Student: How does a nanobody grip a site where greasy side chains on beta strands lie among charged ones? It has to cover the first kind without leaving the second buried and unpaired.

The target is a KH domain-containing protein from Bacillota, or possibly one domain of it: MVDYEKAVHGLIDPLVENPESIMIRELPGSTARDVTLLIVSEDKDTARLIGKRGSVANALREAIGIAGKADNSNIRIHLKFESFDESKKEAAE

The starting nanobody is: QLQLVESGGGLVQAGGSMRLSCAASRNVVLFLAGWHRQAPGKQRELVAKILDSYTYYADSVKGRFTISRDNTKNTVYLQMNSLKVEDTAVYYCAAYADDSLEAYWGQGTQVTVSS

In silico complex, binder last:
């Protein structure tokens, strides 16, 4: 199984100011085939990872989706970005 | 299923101290927890959050408020010192446990700081 936490770090660490403060937790998905990675970062880094109109988040989701298909596990990976700042929350998927 | 119950709020004089508690209704680890507040007519704002050993504070409370956690009691605390009238708000606890895709939110506890 692909180490999705490591893969996400590889994608997002170059994009943020404080990569050492990023924490990723795997949460259960809505089905056995769905897995959510909760990405917790500082407020300004969360805004960078979402991007204008969600553009960065969507690119990250697409890249991870490709890794999921290559893994041939038929697992759907969802990325959820969190800083607890209401003004920077991405809309629920 | 999981409930977060805030306690410790009430009326306090400006310059005083108060400690809020947020207890989980069952034995879980609250790996990401935070306190938010909402004053009348304002949007809810993040006051403090804790993730493992990392803590964050809003500028308006930095140096006065301290967030902490006791995993043996599944409880998160907010110690509020040097309280000001502008700290008057309903304070909400929010947290993630490893059993949900969404944060759990408490019902809130009123903090009123009188001059």
């Amino acid at each position: 199984m692909v180490d999705y936490e490591k893969a996400v770090h590889g994608l997002i660490d170059p994009l943020v100011e404080n990569p050492e403060s990023i924490m990723i937790r795997e949460l259960p998905g809505s089905t056995a085939r769905d897995v959510t990675l909760l990405i917790v970062s500082e407020d300004k880094d969360t805004a960078r990872l979402i991007g204008k109109r969600g553009s960065v988040a969507n690119a990250l989701r697409e890249a991870i989706g490709i890794a999921g298909k290559a893994d041939n596990s038929n697992i759907r990976i969802h990325l959820k970005f969190e800083s607890f700042d209401e003004s920077k929350k991405e809309a629920a998927e | 299923q999981l409930q977060l119950v805030e306690s410790g709020g009430g009326l306090v004089q400006a310059g005083g101290s108060m400690r809020l508690s947020c207890a989980a209704s069952r034995n879980v680890v609250l790996f990401l927890a935070g306190w938010h507040r909402q004053a009348p007519g304002k949007q809810r704002e993040l006051v403090a959050k804790i993730l493992d050993s990392y803590t964050y504070y809003a500028d308006s409370v930095k140096g006065r408020f301290t967030i902490s956690r006791d995993n043996t009691k599944n409880t998160v605390y907010l110690q509020m010192n040097s309280l000001k009238v502008e700290d008057t708000a309903v304070y909400y606890c929010a947290a993630y446990a490893d059993d949900s895709l969404e944060a759990y939110w408490g019902q809130g506890t009123q903090v009123t700081v009188s001059s």

Tutor: Every structure and every shift in binding here comes from a computational model, and none from experiment. Numbering runs sequentially along each chain, without an antibody scheme. Each swap is made in the nanobody's parent sequence, meaning the best design so far.

Student: What does F31W do in CDR1?

Tutor: The starting nanobody has no reliable pose, so Phe31's partners are unknown. The design is expected to be a weaker binder. It cannot be placed either, which leaves the loss unexplained.

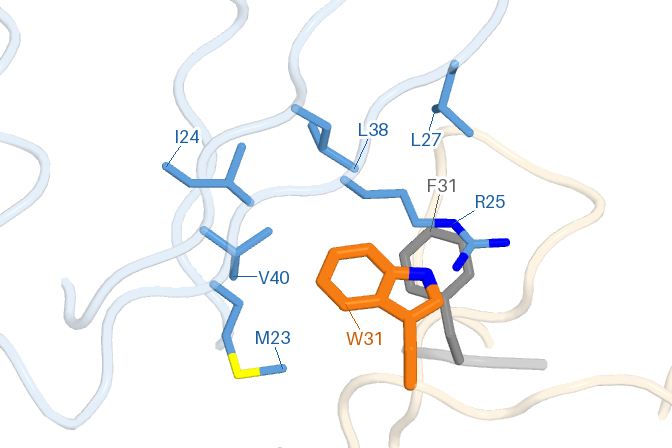
F31W near target Arg25, Leu27 and Leu38, with the old side chain gray, the new one orange and target residues blue. Only one of the repeated predictions is pictured each time, with dashes for its possible hydrogen bonds; the text counts only contacts that most of the models share.

Student: And Y96M/S100D in CDR3, where the old contacts are also unknown?

Tutor: This is expected to be a stronger binder, and it becomes the parent sequence. A pose emerges, with Met96 against target Leu38 and Glu82, while Asp100 finds no lasting partner. Flexible methionine may fit better than a ring, but the swaps come together, so neither earns sole credit.

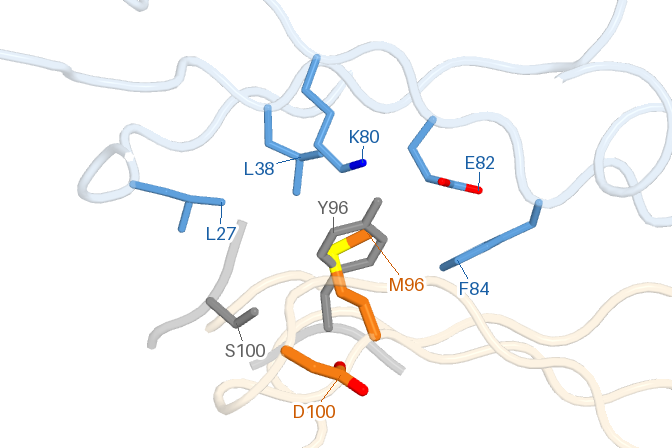
Y96M/S100D with target Leu38, Lys80 and Glu82.

Student: What about D98N in the same loop?

Tutor: Asp98 has no regular contact with the target, and predicted binding is about unchanged. Asn98 has none either, so the charge probably matters little. The parent sequence keeps aspartate.

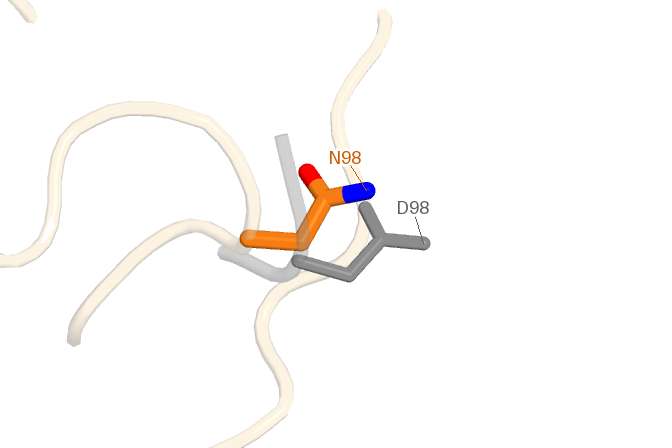
D98N, with no target residue close enough to draw.

Student: How does L51A/Y56H fare in CDR2?

Tutor: Leu51 rests on target Met23 and Arg25, while Tyr56 hydrogen-bonds to target Asn18 and lies against Glu20 and Ser21. A much weaker binder is expected, with no dependable pose. Both side chains shrink and may leave gaps, though their effects cannot be separated.

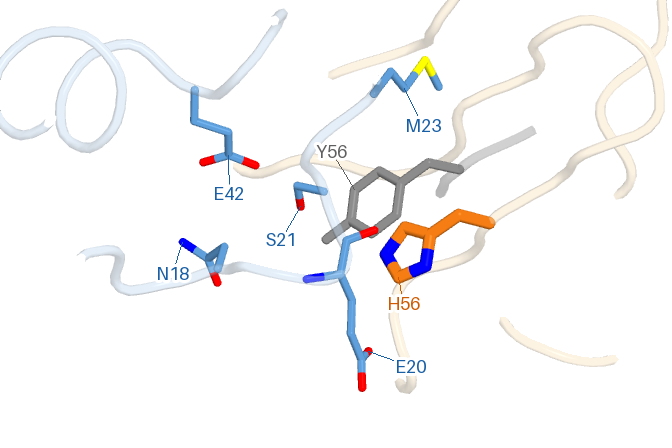
Y56H beside target Asn18, Glu20 and Ser21.

Student: What happens with A94Y/A95M, at the start of CDR3?

Tutor: Ala94 sits against target Phe84, and Ala95 grazes it. The design is expected to be a far weaker binder. It has no clear placement, perhaps because the added bulk crowds that ring or distorts the loop.

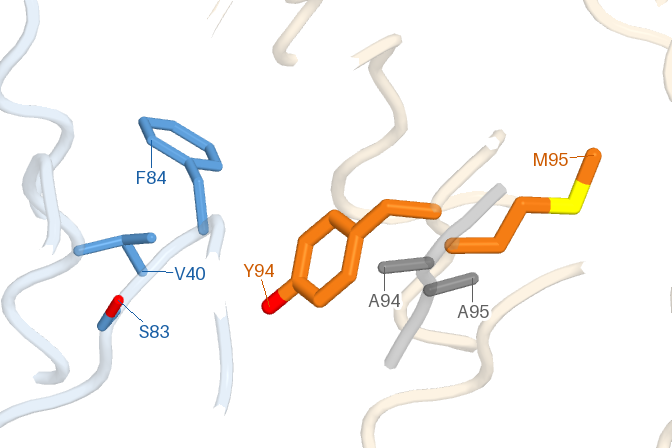
A94Y/A95M near target Val40, Ser83 and Phe84.

Student: And Y54R in CDR2?

Tutor: Tyr54 only brushes target Met23. This one is expected to be a stronger binder and is carried forward. Arg54 forms a salt bridge with target Glu5 and a hydrogen bond to the backbone of target Ile24, although the binder's Trp105 loses contact with target Asp85. The long, positive side chain seems to reach partners that tyrosine leaves unused.

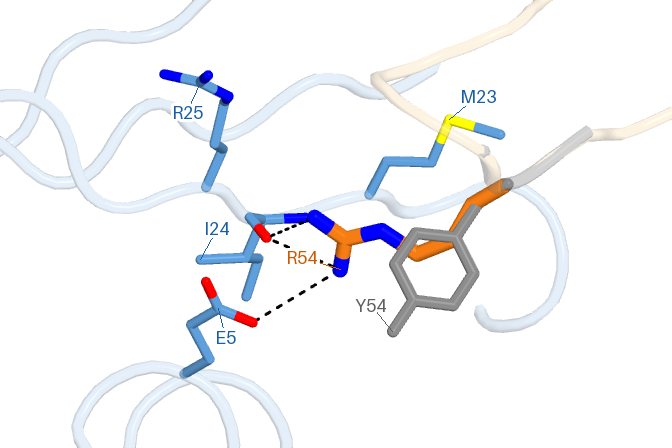
Y54R with target Glu5, Met23 and Ile24.

Student: What about its neighbour, with T55N?

Tutor: Thr55 makes only glancing contact with target Met23. The design is expected to be a much weaker binder, and its pose becomes uncertain. So slight a contact doesn't explain that; threonine may help shape CDR2.

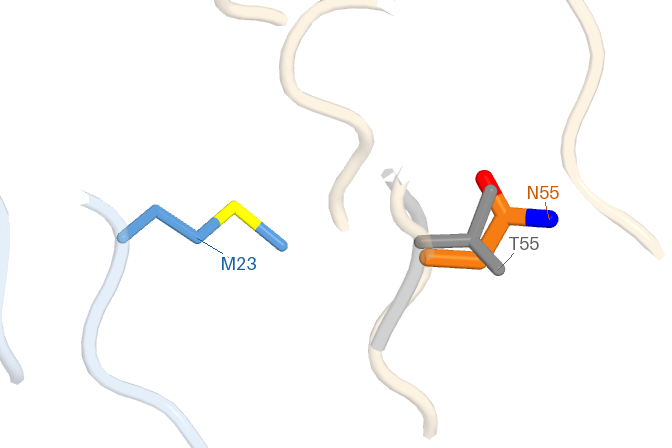
T55N beside target Met23.

Student: What does E102Q do in CDR3?

Tutor: Glu102 has no settled target partner. Binding is expected to stay about the same, so the parent sequence stands. Gln102 is equally unengaged, and a new contact between binder Trp105 and target Lys89 brings no clear benefit.

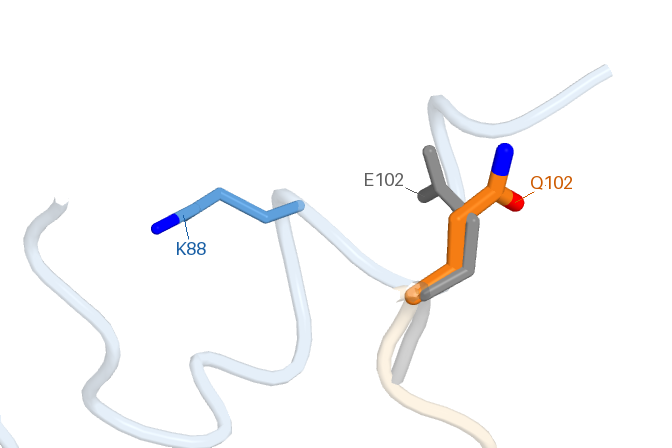
E102Q near target Lys88.

Student: How does F31W fare in the current parent sequence?

Tutor: Here Phe31 nestles among target Arg25, Leu27 and Leu38. The expectation is a far weaker binder, without a trustworthy pose. The larger indole probably overfills a space that suits a phenyl ring.

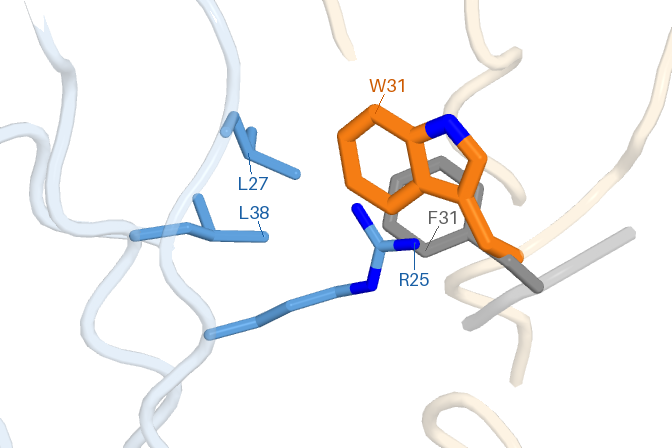
F31W among target Arg25, Leu27 and Leu38.

Student: And D52P in CDR2?

Tutor: Asp52 lies against target Arg25 and forms a salt bridge with it. This design is expected to be a much weaker binder and cannot be placed reliably. Proline cannot pair with the charge and restricts the backbone; either could be responsible.

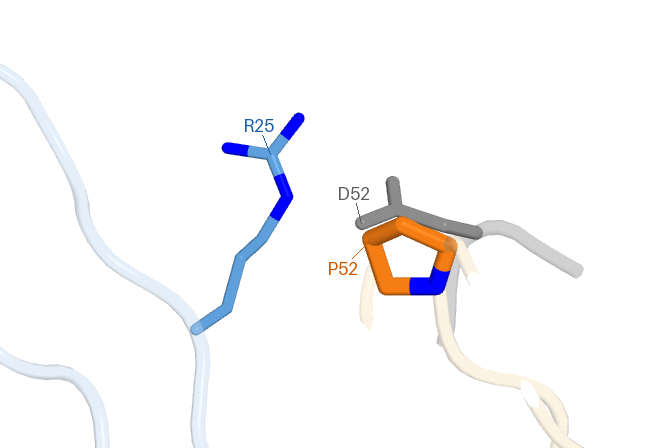
D52P laid onto the parent sequence's pose, beside target Arg25.

Student: What comes of L51I/Y56F?

Tutor: Leu51 covers target Met23 and Arg25, and Tyr56 meets target Asn18, Glu20 and Ser21. A far weaker binder is expected. Ile51 keeps both partners, but Phe56 holds none. Elsewhere, binder Phe31 loses target Leu27, while binder Leu101 gains target Lys80 and binder Trp105 gains contacts with target Asp85 and the Phe84 backbone. The missing tyrosine hydroxyl is a plausible cause, though isoleucine's branching may contribute.

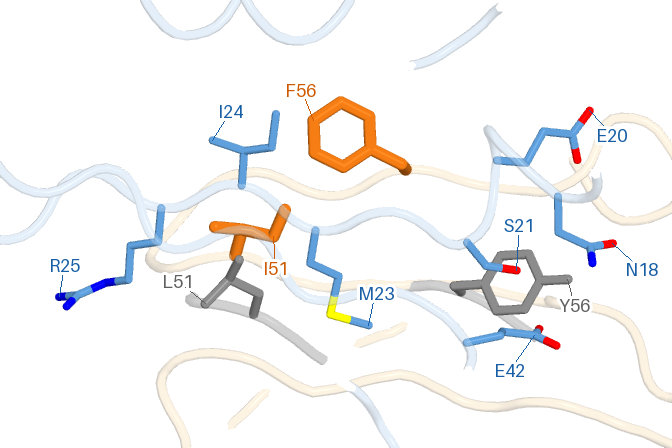
L51I/Y56F with target Asn18, Ser21, Met23 and Arg25.

Student: What about Y56N alone?

Tutor: It replaces the tyrosine that bonds to target Asn18 and leans on Glu20 and Ser21. The design is expected to be a weaker binder. Asn56 touches only target Ser21, suggesting that polarity is insufficient without tyrosine's reach.

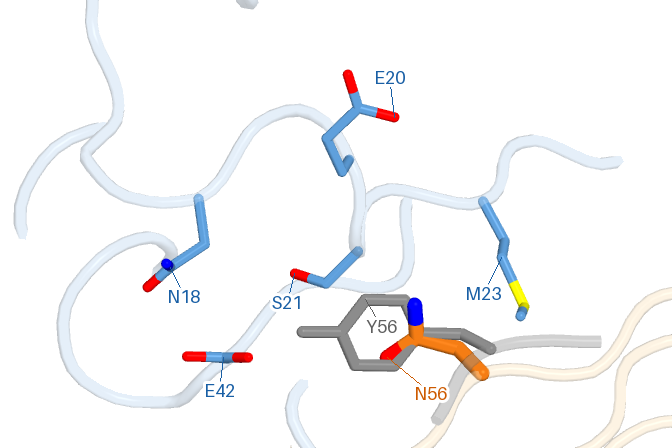
Y56N near target Asn18, Glu20 and Ser21.

Student: And M96E in CDR3?

Tutor: Met96 lies against target Leu38 and Glu82. With glutamate, a much weaker binder is expected, and no convincing pose remains. A negative charge is probably unwelcome between a greasy leucine and another carboxylate.

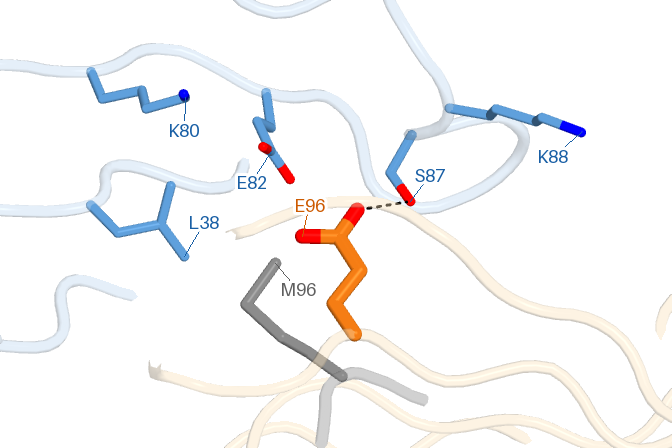
M96E with target Leu38, Lys80 and Glu82.

Student: How does K49V/Y56N do in CDR2?

Tutor: Lys49 hydrogen-bonds to the backbone of target Ser21 and stretches across Ser21, Met23 and Val40, while Tyr56 engages target Asn18, Glu20 and Ser21. This is expected to be a far weaker binder, with no definite pose. Y56N alone costs less, so losing lysine's long chain and hydrogen bond likely adds to the damage.

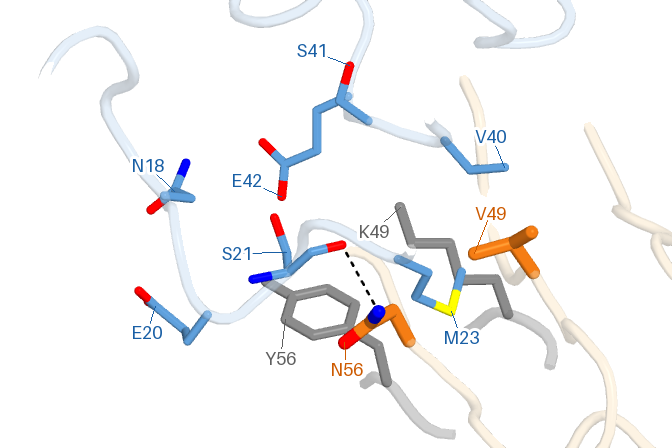
K49V/Y56N near target Asn18, Ser21, Met23 and Val40.

Student: What about F31D?

Tutor: Phe31's ring contacts target Arg25, Leu27 and Leu38. The design is expected to be a much weaker binder, and its placement is unresolved. Aspartate could in principle pair with the arginine, but it cannot cover the leucines. Taken with F31W, this suggests that both size and hydrophobicity matter.

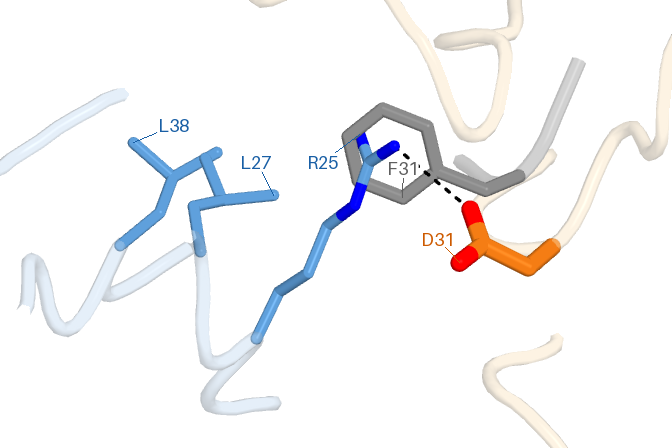
F31D among target Arg25, Leu27 and Leu38.

Student: And Y56L?

Tutor: Tyr56's partners are again target Asn18, Glu20 and Ser21. A weaker binder is expected. Leu56 keeps only target Ser21, and binder Lys49 stops packing against that serine. Hydrophobic bulk apparently cannot replace a ring tipped with a hydroxyl.

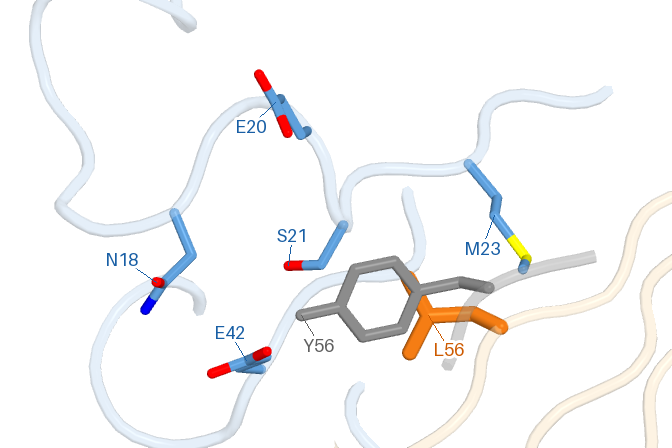
Y56L beside target Asn18, Glu20 and Ser21.

Student: What does L101Y do in CDR3?

Tutor: Leu101 rests on target Leu27. The design is expected to be a stronger binder and becomes the parent sequence. Tyr101 keeps that contact, adds target Pro28 and makes a backbone hydrogen bond with target Lys80. The broader ring probably covers more nonpolar surface and may help position the loop.

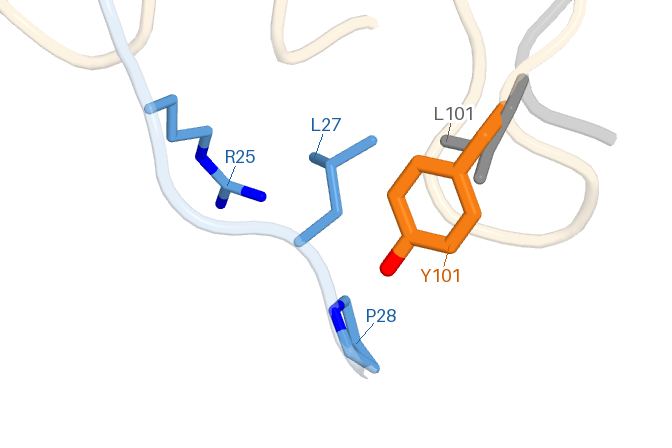
L101Y with target Arg25, Leu27 and Pro28.

Student: And Y56G/A95V?

Tutor: Tyr56 still meets target Asn18, Glu20 and Ser21, and Ala95 skims target Phe84. This is expected to be a far weaker binder. Gly56 merely brushes target Met23, while Val95 skims the same ring as before. Binder Lys49 and Met96 also lose their packing against target Ser21 and Lys80, respectively. Removing tyrosine is the likelier cause, given the other swaps there, but valine may share the blame.

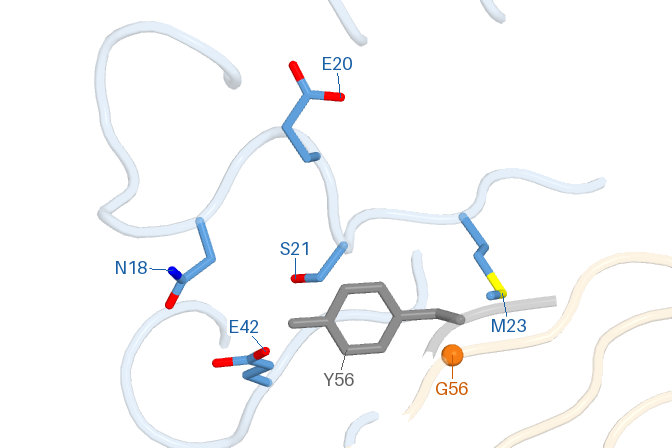
Y56G near target Asn18, Ser21 and Met23.

Student: Which design comes out best overall?

Tutor: The one carrying Y54R/Y96M/S100D/L101Y. It is expected to be a far stronger binder than the start, with moderate confidence in its modelled interface.

Its sequence is: QLQLVESGGGLVQAGGSMRLSCAASRNVVLFLAGWHRQAPGKQRELVAKILDSRTYYADSVKGRFTISRDNTKNTVYLQMNSLKVEDTAVYYCAAMADDDYEAYWGQGTQVTVSS

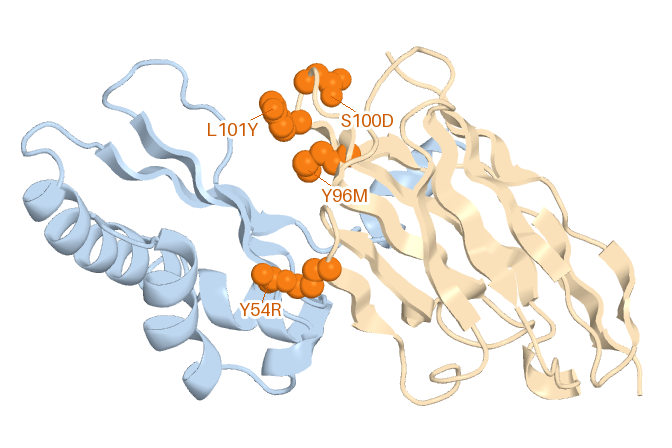
The whole final complex, with the target pale blue, the binder pale orange and side chains that differ from the start as orange spheres.

Student: So what does this target want from a binder?

Tutor: The predictions favor well-fitted nonpolar cover for its strands and the adjoining loop: binder Phe31 over target Leu27 and Leu38, flexible Met96 on target Leu38, and Tyr101 over target Leu27 and Pro28. Target Phe84 is surrounded by the binder's Leu32, His36, Ala94, Ala103 and Trp105.

Around that, they favor matched polar partners. Binder Arg54 pairs with target Glu5, Asp52 with target Arg25, Lys49 with the backbone of target Ser21, and Tyr56 with target Asn18. Framework Arg44 also pairs with target Glu86, though no swap tests it.

Removing the charge at binder position 98 or 102 makes little predicted difference. The predictions favor keeping Thr55 and Tyr56, and avoiding acids at 31 or 96, tryptophan at 31, proline at 52, and added bulk at 94 and 95 together.